The target is the bacterial Thioredoxin-like fold domain-containing protein.

Target sequence: MKKIYIFGKPTCSVCKDAYNKIRYFKEKKDFNAEVIYFDMESVDGLTEGAYCEVFDIPTIIIFDEQKKELARWVKKPPISEEFLPYL

Starting minibinder sequence: MVEEFLEEAIRIARAGRFRELERWVARQLREAEEIFANAPEEAREEAEEHLRGVRAIKGMIERVKRDPDRTLEQLVLVAERFLERARRRRQ

Folding the sequences together gives this model.
Amino acid sequence: MKKIYIFGKPTCSVCKDAYNKIRYFKEKKDFNAEVIYFDMESVDGLTEGAYCEVFDIPTIIIFDEQKKELARWVKKPPISEEFLPYL
Amino acid sequence: MVEEFLEEAIRIARAGRFRELERWVARQLREAEEIFANAPEEAREEAEEHLRGVRAIKGMIERVKRDPDRTLEQLVLVAERFLERARRRRQ
């Protein structure tokens, strides 16, 4: 199962919009990927961000089934035409 | 190994020796990069995981320097989470 990591924080409206858009397309397209939101203000989110070398928010990363990074978008979230081909 | 690195980073950080931690991590990063660059195929995954752990702590050091809301205590908490993750993968 592929994974989509979304890094953000509670006060980041762009981050929330990106998360909601990706979840919307998951429901509509029924693609086989887990969508996970990481709050960079939490220790767990900060830890995963450090592990993935995330320095800015929003950051969206798509991983394949072997946890290999396929794509990354930093500060400017992708439109559906940009992220759907990886799924 | 990333576990040994994380254990030592935590020890230095808990002692409050931030400048020592910064200098030590900088040396560890150069060594980790060299190890990864020269890693044979069978050791590449382990060398990459080590390099990633060192880079993560380096990134936390930079955040502590720049961001008044980031503290050495948070660096310790993050390092401890990485150490737990590394130990579970070996079990």

All structures and binding outcomes here are computed predictions, not measurements.

## Design 1: R52P

The binder with R52P is a weaker predicted hit than the starting design. In the binder's helix 3, R52 rests against target Y51, while with proline no reliable binding arrangement emerges. Proline lacks arginine's reach and tends to disrupt helices, and either could explain the loss.

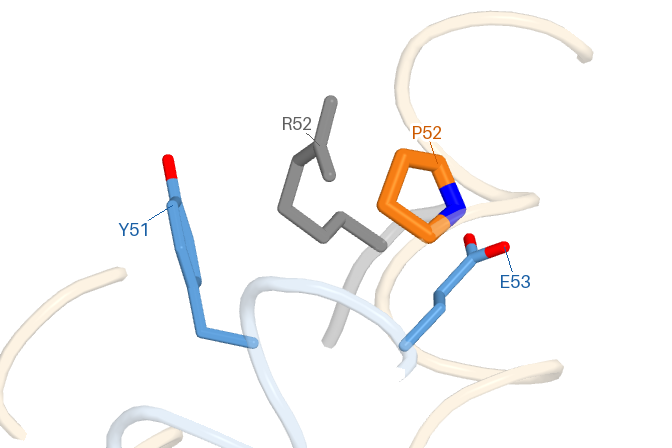
Binder mutation R52P, with the old side chain in gray, the new one in orange, and target Y51 and E53 in blue. Each close-up shows one of several predicted models, with close polar atoms joined by dashes; some don't hold up in repeat predictions, and the text doesn't count them.

## Design 2: R81V

Set against the starting design, the R81V variant is predicted to be a weaker binder. R81, in binder helix 4, lies against target V43 and T47 and forms a salt bridge with target D44. The variant cannot be placed with confidence, plausibly because short, uncharged valine cannot do the same work.

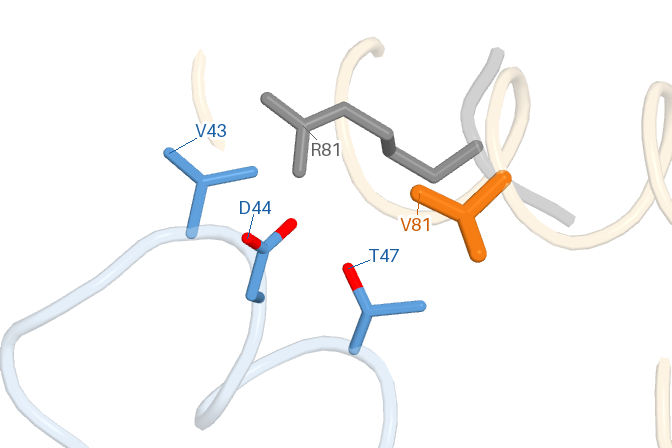
R81V near target V43, D44 and T47, with the variant laid onto the earlier design's pose.

## Design 3: Q74D

If the binder takes on Q74D, its engagement with the target is expected to be preserved. Neither side chain at this helix 4 position holds a steady contact. Elsewhere, binder M60 gains target A50, while binder R70, R81 and F82 let go of the target's M40 backbone, T47 and A50, respectively. The starting design stays.

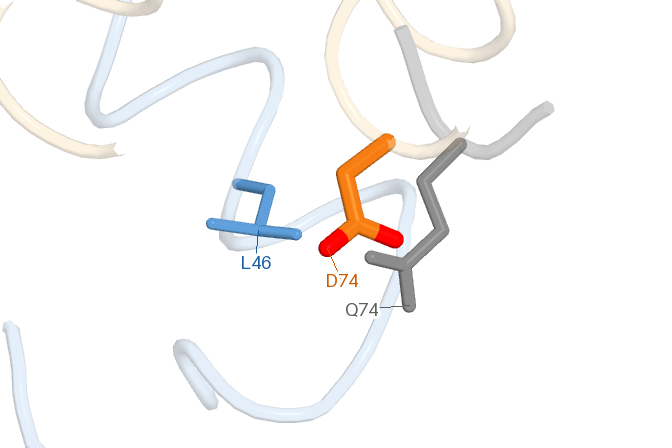
Q74D shown with target L46.

## Design 4: R89M

R89M, in binder helix 4, has a neutral influence on predicted binding. Arginine only grazes target Y51, and methionine makes no lasting contact. There seems to be little to lose here, and the mutation is not kept.

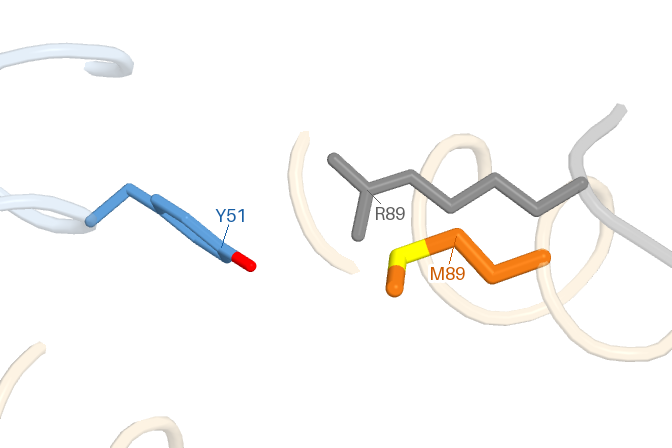
R89M shown with target Y51.

## Design 5: R63V

R63V is predicted to be favorable for binding. In binder helix 3, arginine leans on target L46 and hydrogen-bonds to the backbone of target V54. Valine trades these for contact with target F55, while binder R55 picks up target E53 and binder M60 picks up target A50. A compact hydrophobic group may suit the aromatic ring and let the helix settle. This becomes the best design so far.

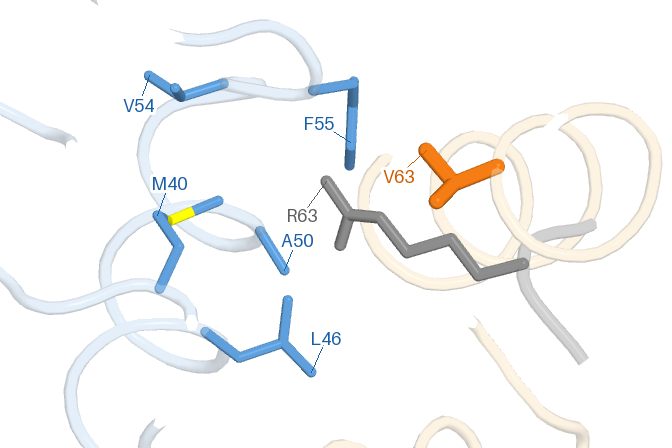
R63V among target M40, L46, A50, V54 and F55.

## Design 6: R81G

With R81G, the binder is a much weaker predicted hit than the best design so far. Glycine has no side chain to cover target V43 and T47 or pair with target D44, and the modelled complex becomes uncertain. Its flexibility may also loosen binder helix 4.

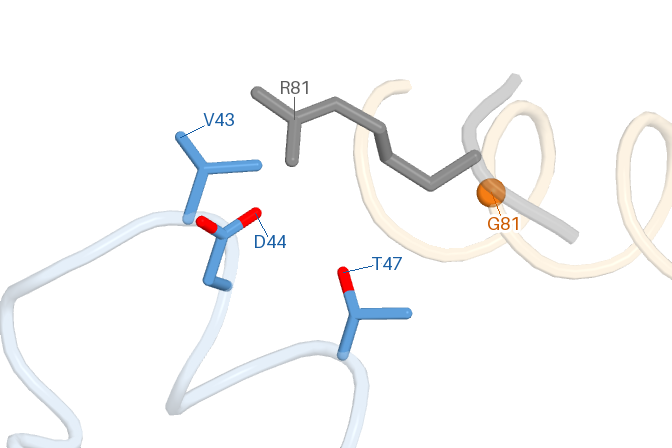
R81G shown with target V43, D44 and T47.

## Design 7: R85K

The R85K variant is predicted to bind more weakly than the best design so far. In binder helix 4, arginine forms a salt bridge with target E48, whereas lysine finds no steady partner. Binder R55 also loses target E53. Positive charge alone seems insufficient, perhaps because lysine lacks arginine's reach and broad hydrogen-bonding tip.

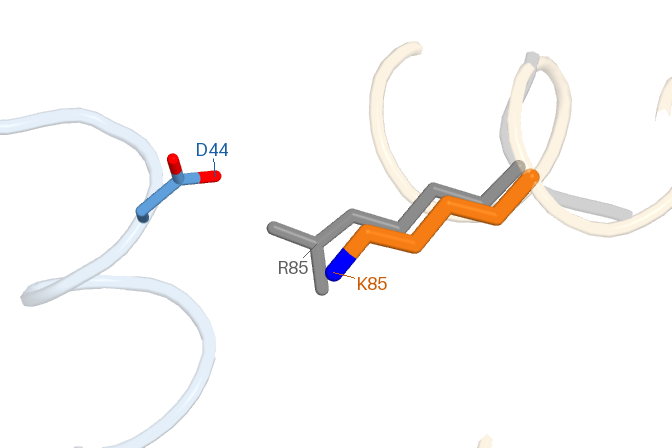
R85K shown with target D44, with the old binder laid onto the new pose.

## Design 8: R81H

If the binder takes on R81H, its engagement is expected to be impaired. Histidine still sits against target V43 and T47, but the salt bridge to target D44 is gone. Valine, glycine and mostly neutral histidine all fall short, which suggests that the charge pair matters beyond simply covering the surface.

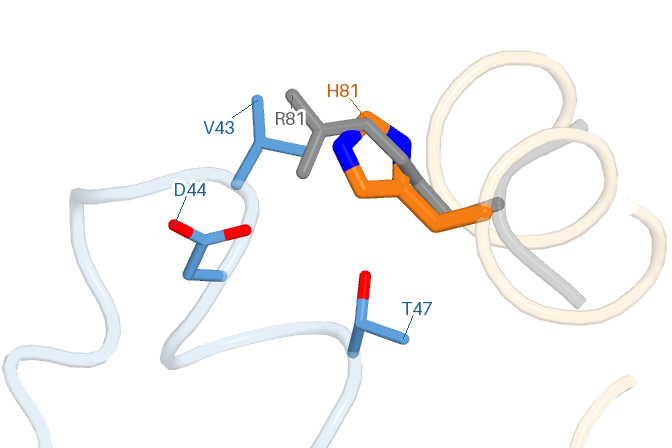
R81H beside target V43, D44 and T47.

## Design 9: R52P

R52P, now in the binder carrying R63V, strongly disfavors predicted binding. Arginine's contact with target Y51 again gives way to a complex with no dependable placement. Proline cannot donate the backbone hydrogen bond a helix relies on, so distortion of binder helix 3 is a reasonable explanation.

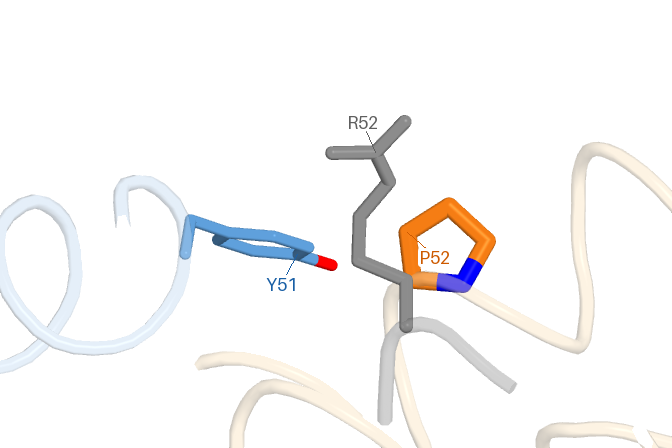
R52P shown with target Y51.

## Design 10: L77F

L77F is predicted to be highly unfavorable for binding. Leucine in binder helix 4 nestles against target V43, but the phenylalanine variant has no convincing bound arrangement. Both side chains are hydrophobic, so the trouble is probably shape: a broad, rigid ring may not fit here.

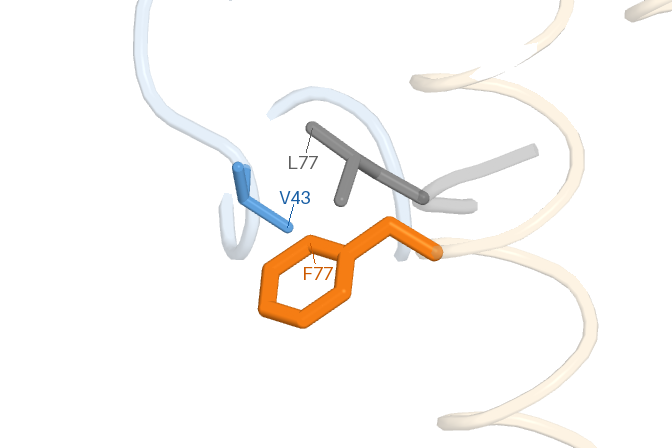
L77F shown with target V43.

## Design 11: G59V

The binder with G59V is a stronger predicted hit than the best design so far. Glycine in helix 3 hardly reaches target F55, while valine meets target A50, E53 and F55, apparently filling an empty space. Binder R52 also gains a hydrogen bond to target Y51, and binder R55 loses target E53. G59V is carried forward with R63V.

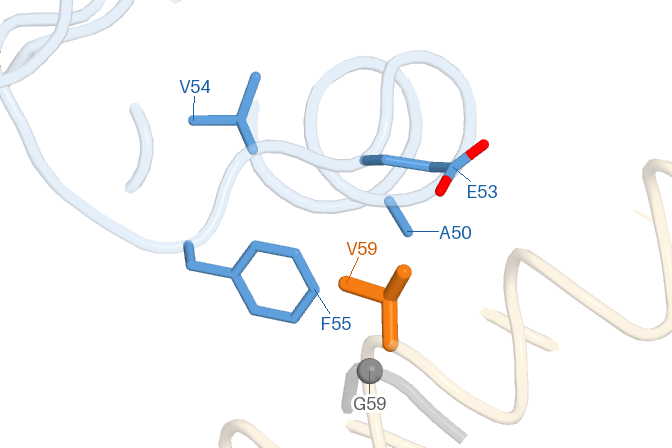
G59V among target A50, E53, V54 and F55.

## Design 12: F82M

Set against the best design so far, the F82M variant is a stronger predicted binder. Phenylalanine in binder helix 4 spans target T47, A50 and Y51, and methionine keeps only Y51. However, binder A56 now reaches target Y51, and binder R85 touches target T47 and forms a salt bridge with target D44. Binder R52 loses its hydrogen bond to target Y51.

A flexible side chain may give its neighbors room to fit better. F82M joins G59V and R63V.

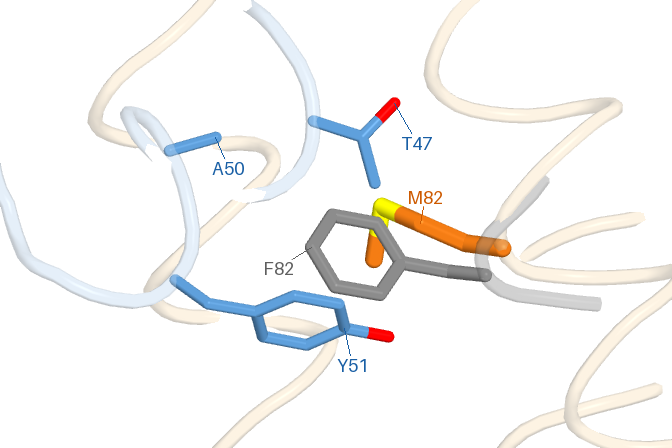
F82M beside target T47, A50 and Y51.

## Design 13: G53W

If the binder takes on G53W, its engagement is expected to be severely impaired. Tryptophan in helix 3 presses against target Y51, which glycine only skims, but binder V63 loses target F55 and binder R85 loses target T47. The bulky ring may prop the surfaces apart, gaining a local contact at the expense of the wider fit.

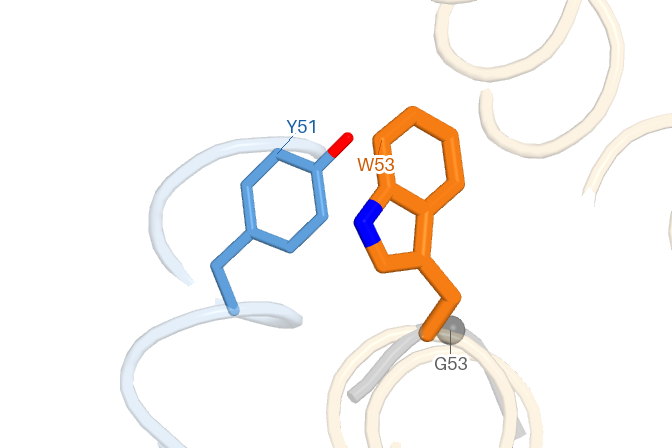
G53W beside target Y51.

## Design 14: V59K

V59K, within the binding face of helix 3, disfavors predicted binding. Lysine keeps contact with target E53 and F55 but loses target A50, and no salt bridge to the glutamate appears. Valine's compact, branched shape probably fills this spot better than a long, charged chain.

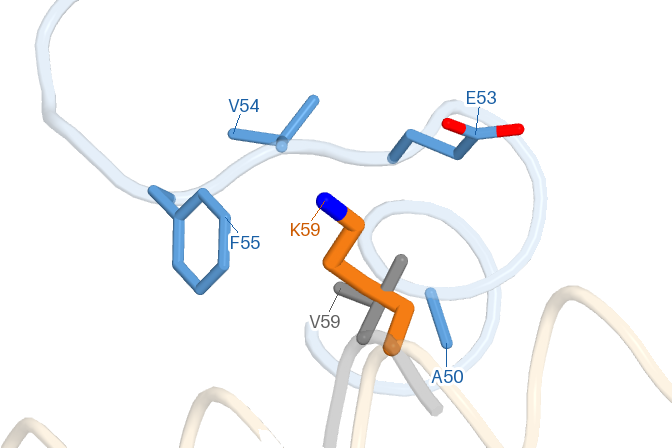
V59K among target A50, E53, V54 and F55.

## Design 15: L77R

L77R is predicted to be neutral for binding. Arginine lies against target V43 as leucine does, presumably through the hydrocarbon part of its side chain. Taken with L77F, this suggests the position accepts a flexible chain more readily than a rigid ring. Leucine stays.

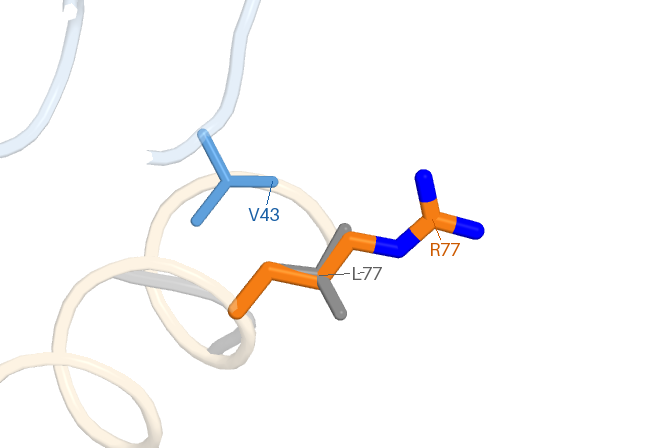
L77R beside target V43.

## Design 16: Q74D

With Q74D added to the three retained mutations, the binder is a comparable predicted hit to the best design so far. Aspartate now rests on target L46, which glutamine merely brushes, but binder V63 loses target F55. The gain and loss may cancel, and the mutation is not kept.

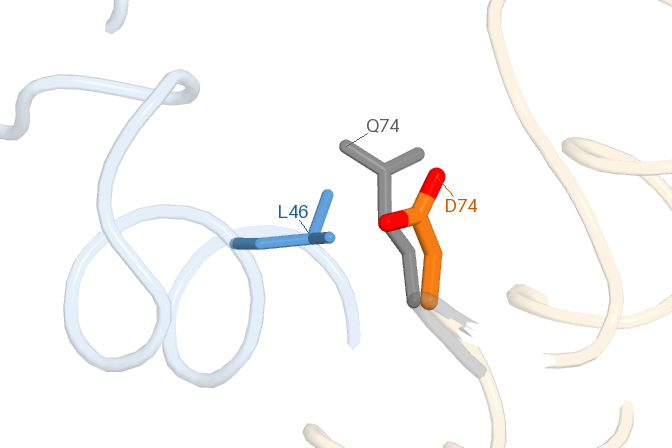
Q74D beside target L46.

## Design 17: M82L

The M82L variant is predicted to be a weaker binder than the best design so far. Leucine contacts target T47 instead of Y51. Binder A56 also loses target Y51, and binder R85 loses target D44 and T47, undoing the gains that came with methionine. Branched leucine, like phenylalanine, may occupy space near target T47 that binder R85 could otherwise use.

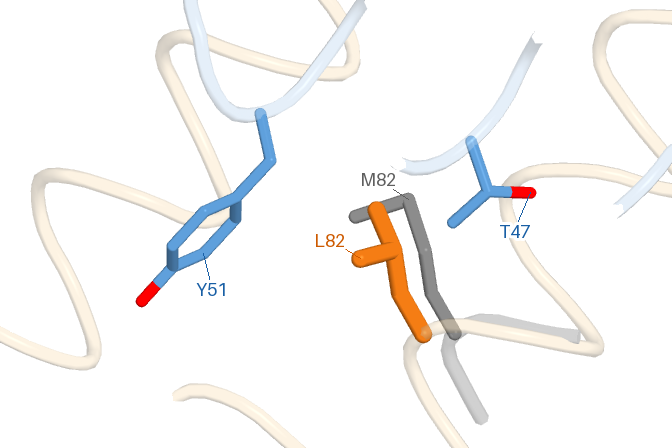
M82L shown with target T47 and Y51.

## Design 18: R66K

If the binder takes on R66K, its engagement is expected to be preserved. Arginine in helix 3 lies against target F55 and forms a salt bridge with target D56, while lysine holds neither. The contacts do not explain why this costs so little. Arginine stays.

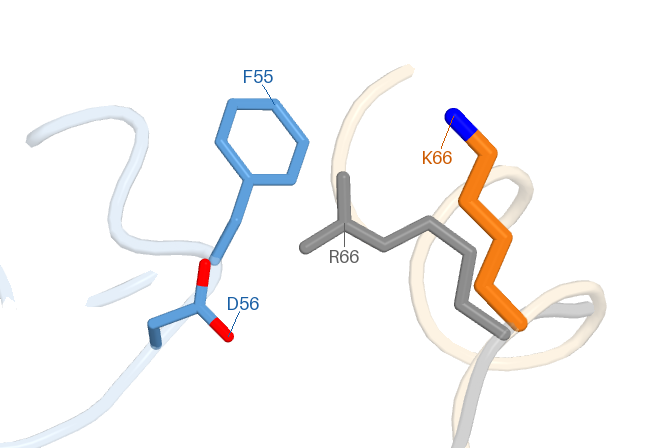
R66K shown with target F55 and D56.

## What the target wants

The best design overall carries G59V, R63V and F82M. Its predicted binding is far better than the starting design's, and its interface is modelled with confidence.

Final sequence: MVEEFLEEAIRIARAGRFRELERWVARQLREAEEIFANAPEEAREEAEEHLRGVRAIKVMIEVVKRDPDRTLEQLVLVAERMLERARRRRQ

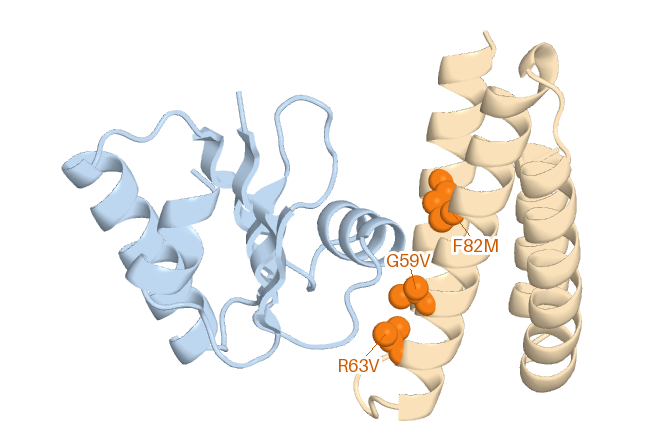
The whole final complex, with the target in pale blue, the binder in pale orange, and the side chains changed by G59V, R63V and F82M as orange spheres.

Along binder helix 3, the predictions favor compact hydrophobic side chains facing target A50 and F55, with valine the best of those tried at positions 59 and 63. Around them, binder R52 and A56 meet target Y51, and binder M60 covers target L46 and A50. In the following loop, binder R70 hydrogen-bonds to the backbone of target M40.

Along helix 4, they favor arginine at 81 and 85, both of which pair with target D44 and touch target T47 in the final model, and flexible methionine at 82 against target Y51. Leucine or arginine at binder position 77 can cover target V43, while binder V78 sits on target L46 and T47. Binder A56, M60, R70 and V78 are never varied, so their preferences remain untested. The mutations tried at binder positions 66, 74 and 89 make little predicted difference.

The predictions argue against proline at binder position 52, bulky rings at 53 and 77, lysine at 59 or 85, leucine in place of methionine at 82, and giving up the arginine at 81. Overall, they favor a close hydrophobic fit without excess bulk, supported by arginines that reach the target's D44.